Q: A glutamate on a helix of the target, a 4,5-dioxygenase from Pseudomonadota, sits among several hydrophobic side chains of a nanobody binder.

The target is: MKYHAHIYWTSKFEKEIALELRIPLHNNKCGLGKIHDTQVGPHTFPMYQVSFDDSNKNFVEAFLKTHRNGLSILLHQITKEGDLYDHTLGARWLGNELKLNLEIFEEE

The starting binder is: EVQLVESGGGVVQPGGSLRLSCAASGFTFRRYILYWYRQAAGIERELIASIFFLGLTEYVDSVKGRFTISRDNSENTMYLQMNSLRAEDTGLYYCAAKAESPSGRFEEYWGQGTLVTVSS

The two are predicted to dock like this:
Amino acid sequence: MKYHAHIYWTSKFEKEIALELRIPLHNNKCGLGKIHDTQVGPHTFPMYQVSFDDSNKNFVEAFLKTHRNGLSILLHQITKEGDLYDHTLGARWLGNELKLNLEIFEEE
Amino acid sequence: EVQLVESGGGVVQPGGSLRLSCAASGFTFRRYILYWYRQAAGIERELIASIFFLGLTEYVDSVKGRFTISRDNSENTMYLQMNSLRAEDTGLYYCAAKAESPSGRFEEYWGQGTLVTVSS
Repeated sequence: MKYHAHIYWTSKFEKEIALELRIPLHNNKCGLGKIHDTQVGPHTFPMYQVSFDDSNKNFVEAFLKTHRNGLSILLHQITKEGDLYDHTLGARWLGNELKLNLEIFEEE
Repeated sequence: EVQLVESGGGVVQPGGSLRLSCAASGFTFRRYILYWYRQAAGIERELIASIFFLGLTEYVDSVKGRFTISRDNSENTMYLQMNSLRAEDTGLYYCAAKAESPSGRFEEYWGQGTLVTVSS
């Protein structure tokens, strides 16, 4: 199974924490997305995406839980239920839940 | 020329102390996460301590409370203070430095190691 984590920041100090985490995540076989300093897609706060799978899921979840240092992190599986489900009912937040722009996921 | 050079290894009795140093040349530590690894004979190299560039430190359980990692970015040097040494701490100790460059490349540098022998 495949998973995403979205690591957000709300300040310059939080951005330094978030960028620091990229090094151990990379070293533990995670895919790292582009650093988004502005809104992209549903994400109304600055963030980057971490991609991982079943082979490193236990490491990634334990690492993020212990190292988020006050950051908000959205964790979800990539499912066939769709992006709205994955970012809502299928999602888990570490730290404060942040508002998402869910309108981009509306059915046509 | 990029190098990490460890020093401070030696022979010490159980219960003794050593302080290892890792000095960088050809780059600066500021945006690097720094690590100490050790390797006993016949065993895989293991991470024992790390220090993030924002100051967070981590240790494996077997050294927690006995070893202290620190960094001095102005001296471009990292340290490992090892107290209450035990025979099982014997091994070759390596420093490593890892970072993401501005271009998005992940870099890592390793020292060649310094030997610590704990024997009665």

How do they meet?

A: All structures and outcomes here are predicted, not measured, and real binding may differ. That glutamate, target E20, touches binder I33 in CDR1 and F52, F53 and L54 in CDR2, numbering sequentially along each chain. In CDR3, binder E100 forms a salt bridge with target R22, while F106 lies against target I23, H26 and L32.

Q: Do the binder substitutions I33F, F52G, L56N and F106Q together push affinity up or down?

A: Far down, by prediction, with no reliable placement of the binder. Removing the rings that meet target H67 and L32 may be responsible, but no substitution is isolated.

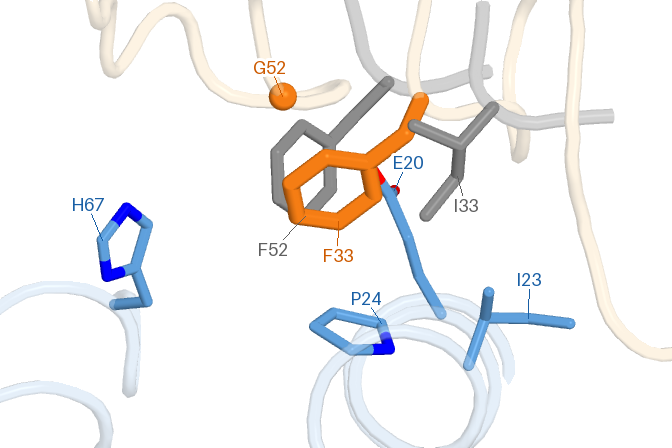
I33F and F52G near target E20, I23, P24 and H67, with old side chains gray, new ones orange and target residues blue. These views use one predicted model apiece and draw its polar contacts as dashes; the description keeps to bonds found in a majority of the models.

Q: What does F53K do to the interaction?

A: It is predicted to tighten it, making this variant the current lead. Lysine keeps the packing and backbone hydrogen bond with target E20, although binder L54 loses its own bond there and its contacts with target E16 and I17. A positive charge may suit this acidic patch, but no salt bridge appears.

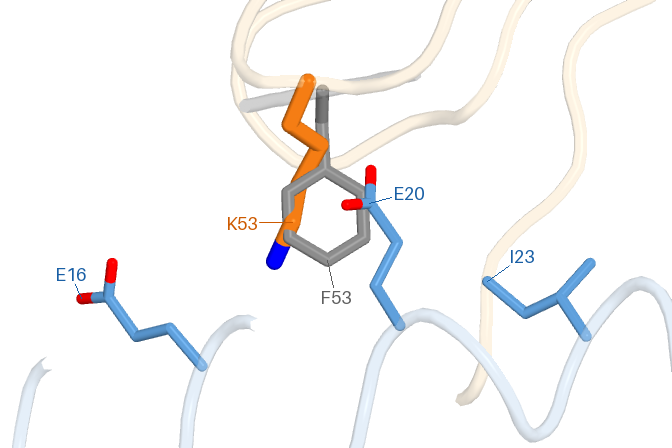
F53K beside target E16, E20 and I23.

Q: Does adding F52Y, L56N and E58H leave binding unchanged?

A: No, predicted binding goes up, and all three carry forward. Y52 adds target P24 to its contacts with E20 and H67. Position 56 trades a graze of target H67 for a hydrogen bond to N69, while H58 stays against H67 without glutamate's hydrogen bond. The credit cannot be divided.

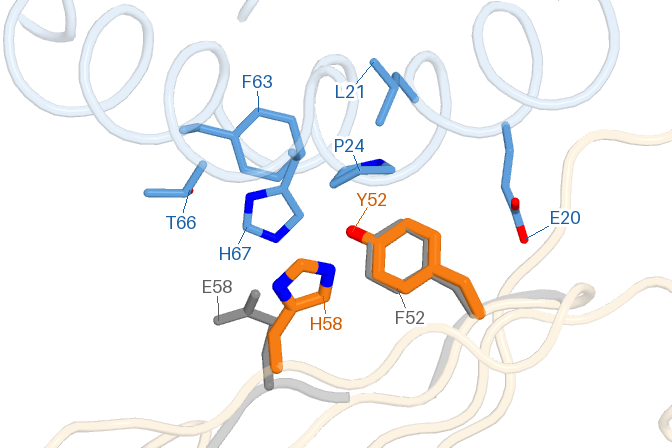
F52Y and E58H with target E20, P24 and H67.

Q: True or false: a variant with I33A, Y52F and A99V binds about as well as the current lead?

A: False; it is predicted to bind far worse and has no dependable pose. Alanine may be too short to replace I33 against target E20 and I23, though the lost hydroxyl at 52 or added bulk at 99 could also matter.

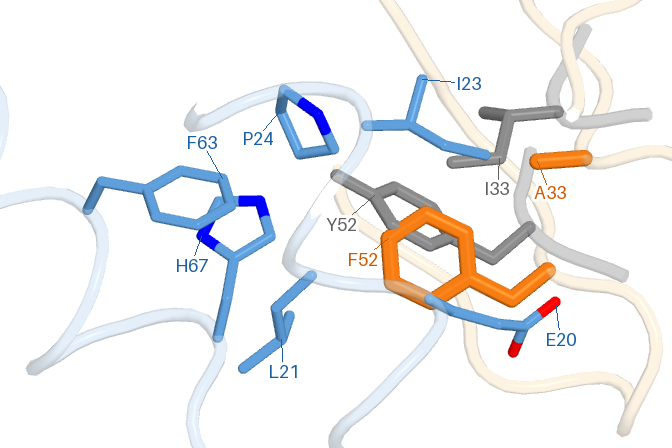
Y52F and I33A with target E20, I23, P24 and H67.

Q: I'm tempted to drop R30S. Would I miss a better binder?

A: No, expected binding is about the same, so the current lead stays. Neither arginine nor serine at this CDR1 position keeps in contact with the target.

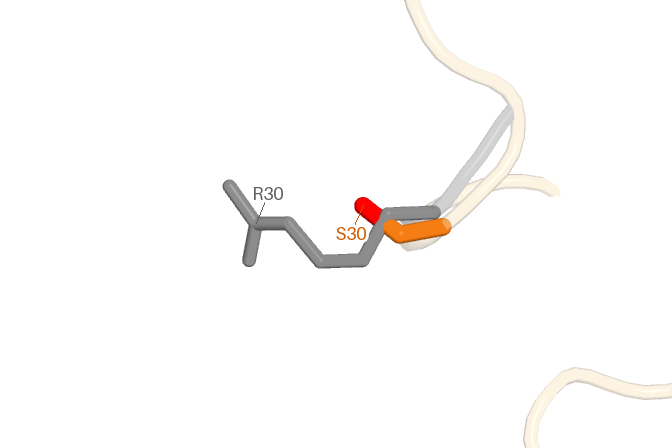
R30S, with no target residue near enough to draw.

Q: Is a variant with A99F, E100I and F106Y worse than the current lead?

A: Yes, far worse in the prediction, which finds no trustworthy arrangement. Isoleucine cannot make E100's salt bridge to target R22, and the larger residues at 99 and 106 might crowd target I23.

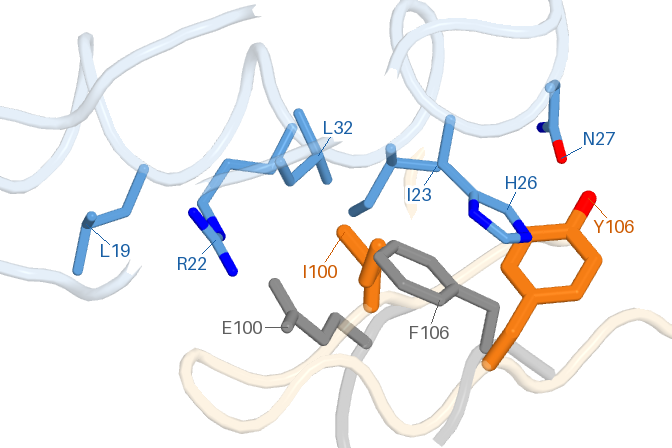
F106Y and E100I, overlaid on the earlier design's pose, near target R22, I23, H26 and L32.

Q: Which way does K98M move affinity?

A: Neither way, it seems from the prediction, and it is not adopted. Both side chains only brush target I23 and N27, suggesting that the positive charge at this CDR3 position contributes little.

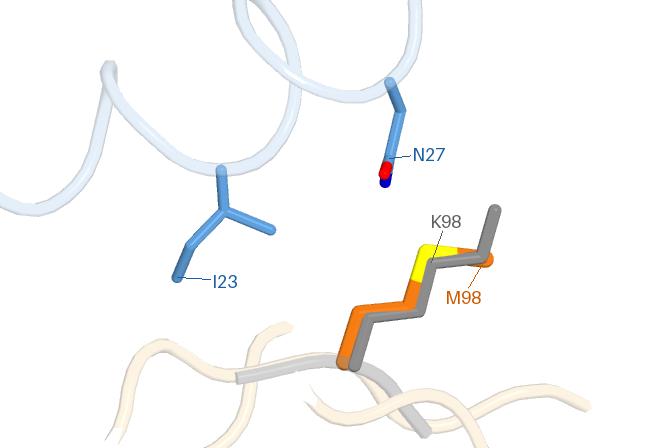
K98M beside target I23 and N27.

Q: Say what K53I does to the interaction.

A: Nothing notable; the modelled interaction holds, and lysine stays. Isoleucine keeps the backbone bond to target E20, but neither it nor binder I33 packs there. Binder L54 regains target I17 and E20, including its backbone bond, perhaps compensating. The charge at 53 looks dispensable.

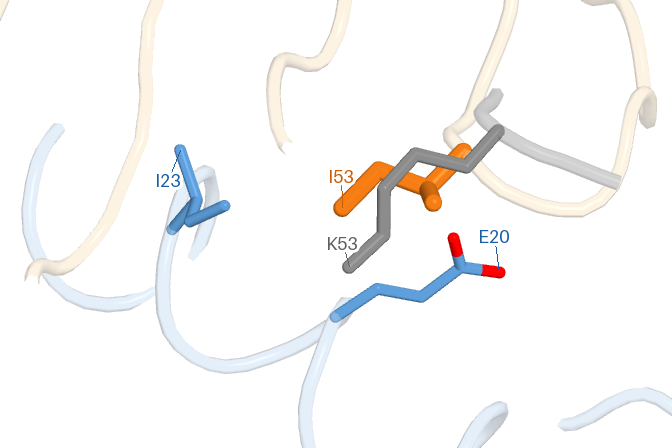
K53I beside target E20 and I23.

Q: Is binding unchanged with R30S, K53M, K98M and R105E together?

A: No, computed binding rises, and this becomes the current lead. M53 retains lysine's contacts with target E20. Binder L54 gains packing against target I17 and E20 and a backbone bond to E20, which binder I33 leaves. Positions 30 and 105 still lack lasting contacts, and 98 remains marginal. This trial alone cannot say which substitution helps.

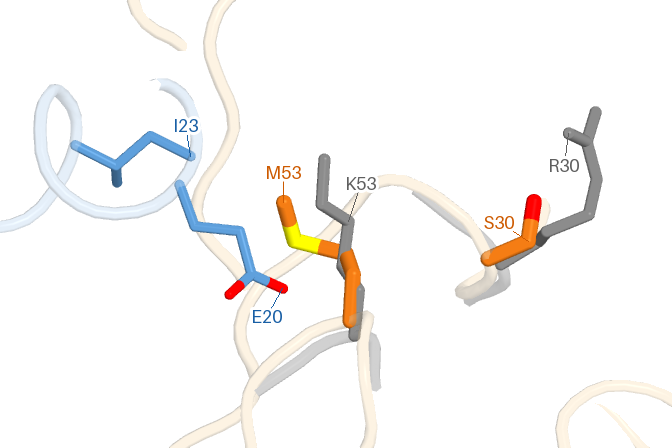
K53M and R30S, with target E20 and I23.

Q: Claim: the Y35F variant and the current lead bind about equally. True or false?

A: False; the variant is predicted to bind worse. Y35 in CDR1 grazes target I23 and P24, whereas phenylalanine makes no consistent contact. The hydroxyl may supply useful reach.

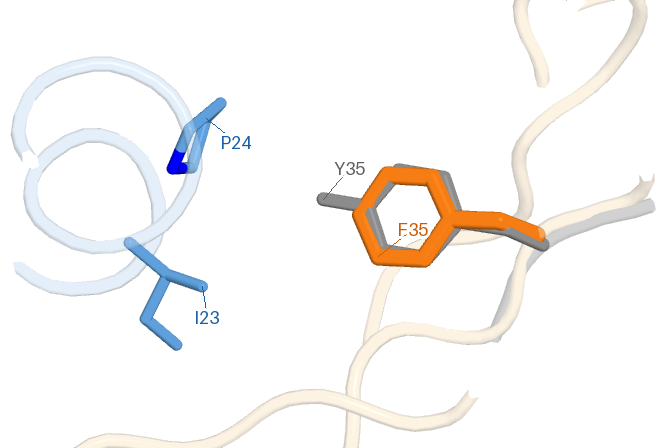
Y35F near target I23 and P24.

Q: Would skipping M53K mean missing a better binder?

A: No, skip it; predicted binding declines, which isolates a benefit of methionine here. Position 53 keeps its contacts and binder I33 returns to target E20, but binder L54 loses its packing and bond there. That is an incomplete explanation, since L54 also loses that bond in the favorable F53K trial.

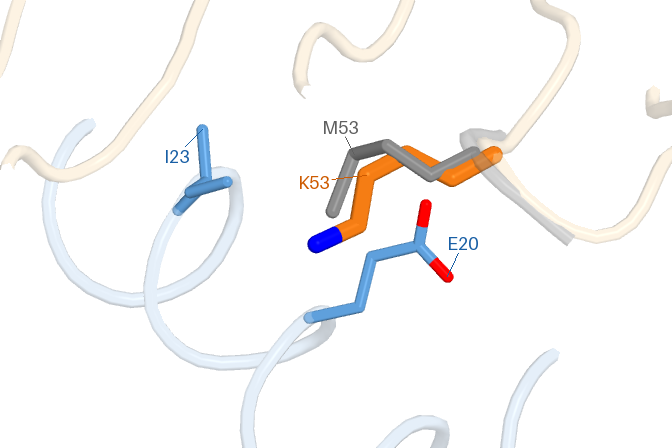
M53K beside target E20 and I23.

Q: Does a variant with Y35D, Y52N, L54F and E100G bind worse than the current lead?

A: Yes, far worse by prediction, with no convincing pose. It removes the ring against target P24 and H67 and the salt bridge to R22. It also replaces Y35 and the leucine fitted against target F13, E16, I17 and E20, so the cause is unresolved.

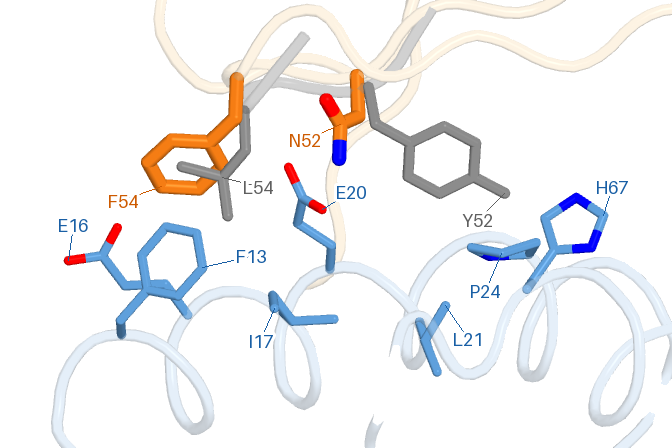
L54F and Y52N, overlaid on the earlier design's pose, near target F13, I17, E20, P24 and H67.

Q: Does M53I raise or lower affinity?

A: Neither, as modelled, so methionine stays. Isoleucine keeps the backbone bond to target E20 without the packing, and binder L54 loses target F13. Those two contacts seem expendable here.

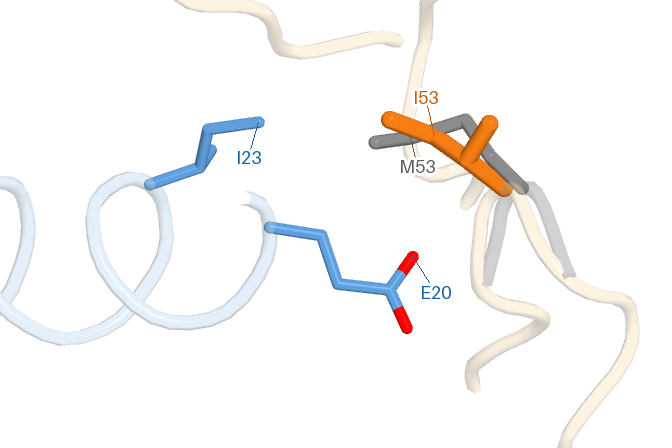
M53I beside target E20 and I23.

Q: What do I33L, Y52F, M53I and E108S do to the interaction?

A: They are predicted to loosen it greatly. Yet L33 keeps target I23 and adds P24, positions 52 and 53 keep their partners, and binder F106 gains target R22. Position 108 loses only a light touch on target N27. The contacts do not explain the drop.

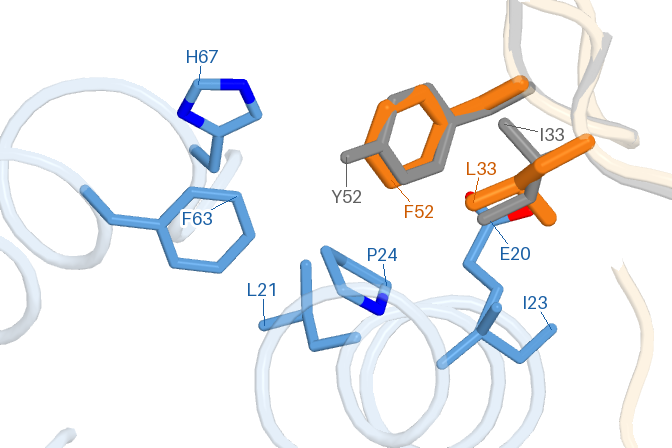
Y52F and I33L with target E20, I23, P24 and H67.

Q: Does M98E leave binding unchanged?

A: No, predicted binding falls sharply, although a hydrogen bond to target N27 replaces faint contacts with I23 and N27. Since lysine and methionine perform alike, the cost may come from partly stripping water from a carboxylate near the hydrophobic I23.

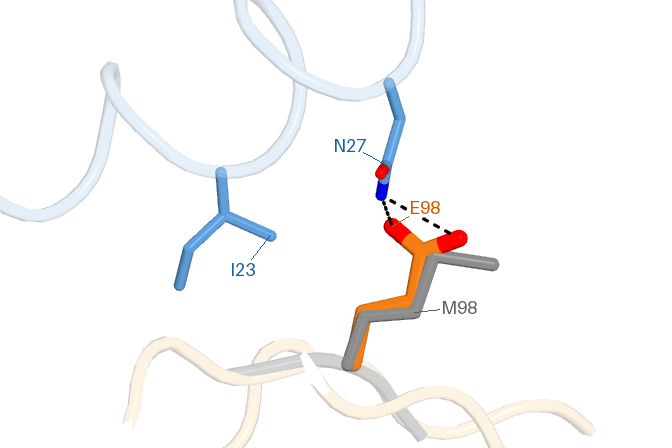
M98E beside target I23 and N27.

Q: True or false: I33R, L54V and N56G give a variant about equal to the current lead?

A: False; expected binding is far worse, and the pose is uncertain. Arginine brings charge to where I33 meets target I23, and valine may fall short of leucine's reach toward target I17. Glycine removes a side chain that only skims target N69. Any of these could contribute.

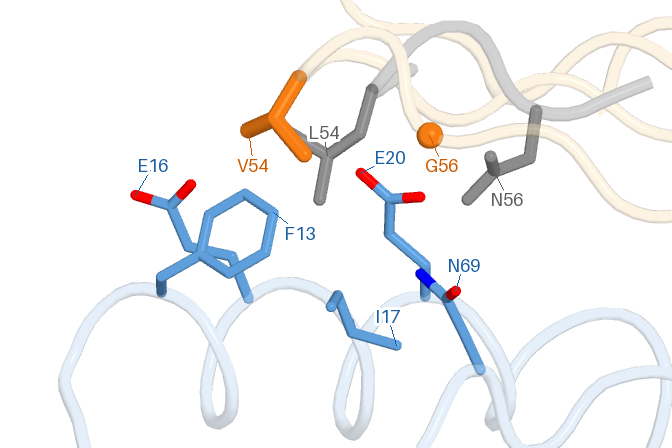
L54V and N56G with target F13, E16, I17, E20 and N69.

Q: Is a variant with I33L, Y35F and F106N worse than the current lead?

A: Yes, it is predicted to be far worse, with no reliable pose. Y35F is already unfavorable alone, and a small polar asparagine probably cannot replace F106 against target I23, H26 and L32. The share of I33L is unknown.

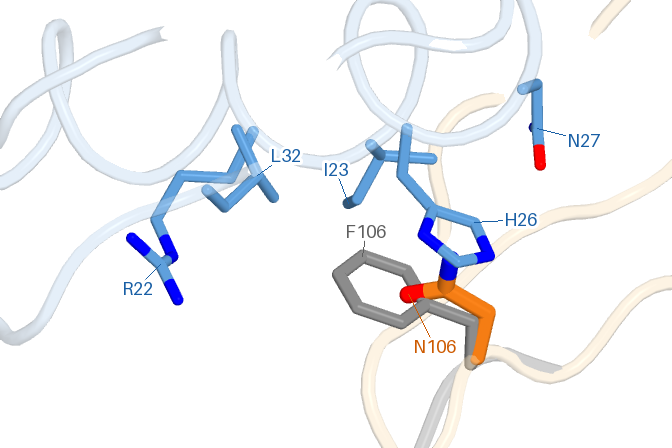
F106N, overlaid on the earlier design's pose, near target I23, H26 and L32.

Q: Which design is best overall?

A: The one carrying R30S, F52Y, F53M, L56N, E58H, K98M and R105E. It is predicted to bind far better than the start, with a confidently modelled interface.

Its sequence is: EVQLVESGGGVVQPGGSLRLSCAASGFTFSRYILYWYRQAAGIERELIASIYMLGNTHYVDSVKGRFTISRDNSENTMYLQMNSLRAEDTGLYYCAAMAESPSGEFEEYWGQGTLVTVSS

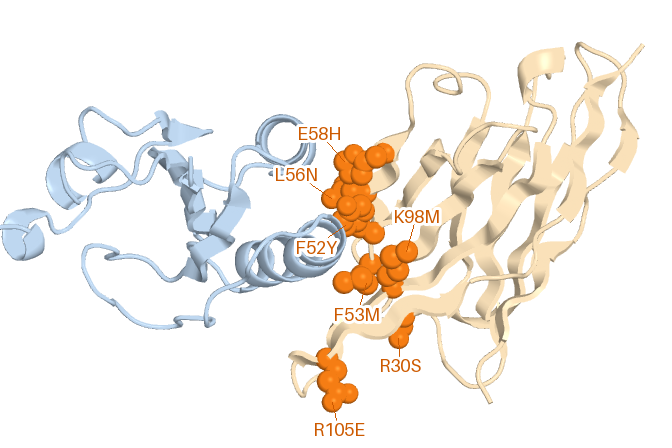
The whole final complex, with the target pale blue, the binder pale orange and side chains differing from the start as orange spheres.

Q: What does this target want from a binder?

A: The predictions favor surrounding target E20 with CDR2, using backbone hydrogen bonds from binder positions 53 and 54. Methionine or isoleucine suits 53, and leucine at 54 lies along the target helix. Binder Y52 and H58 provide rings against target H67, though their benefit is seen only together with N56.

They also favor keeping binder I33 on target I23, Y35 nearby, the aromatic F106 against target I23, H26 and L32, and the acidic E100 opposite target R22. Apart from Y35, that evidence comes from combined substitutions. They argue against glutamate at binder position 98, phenylalanine at 35, a return to lysine at 53, and combinations that shrink the aromatic contacts, replace I33 or remove the salt bridge.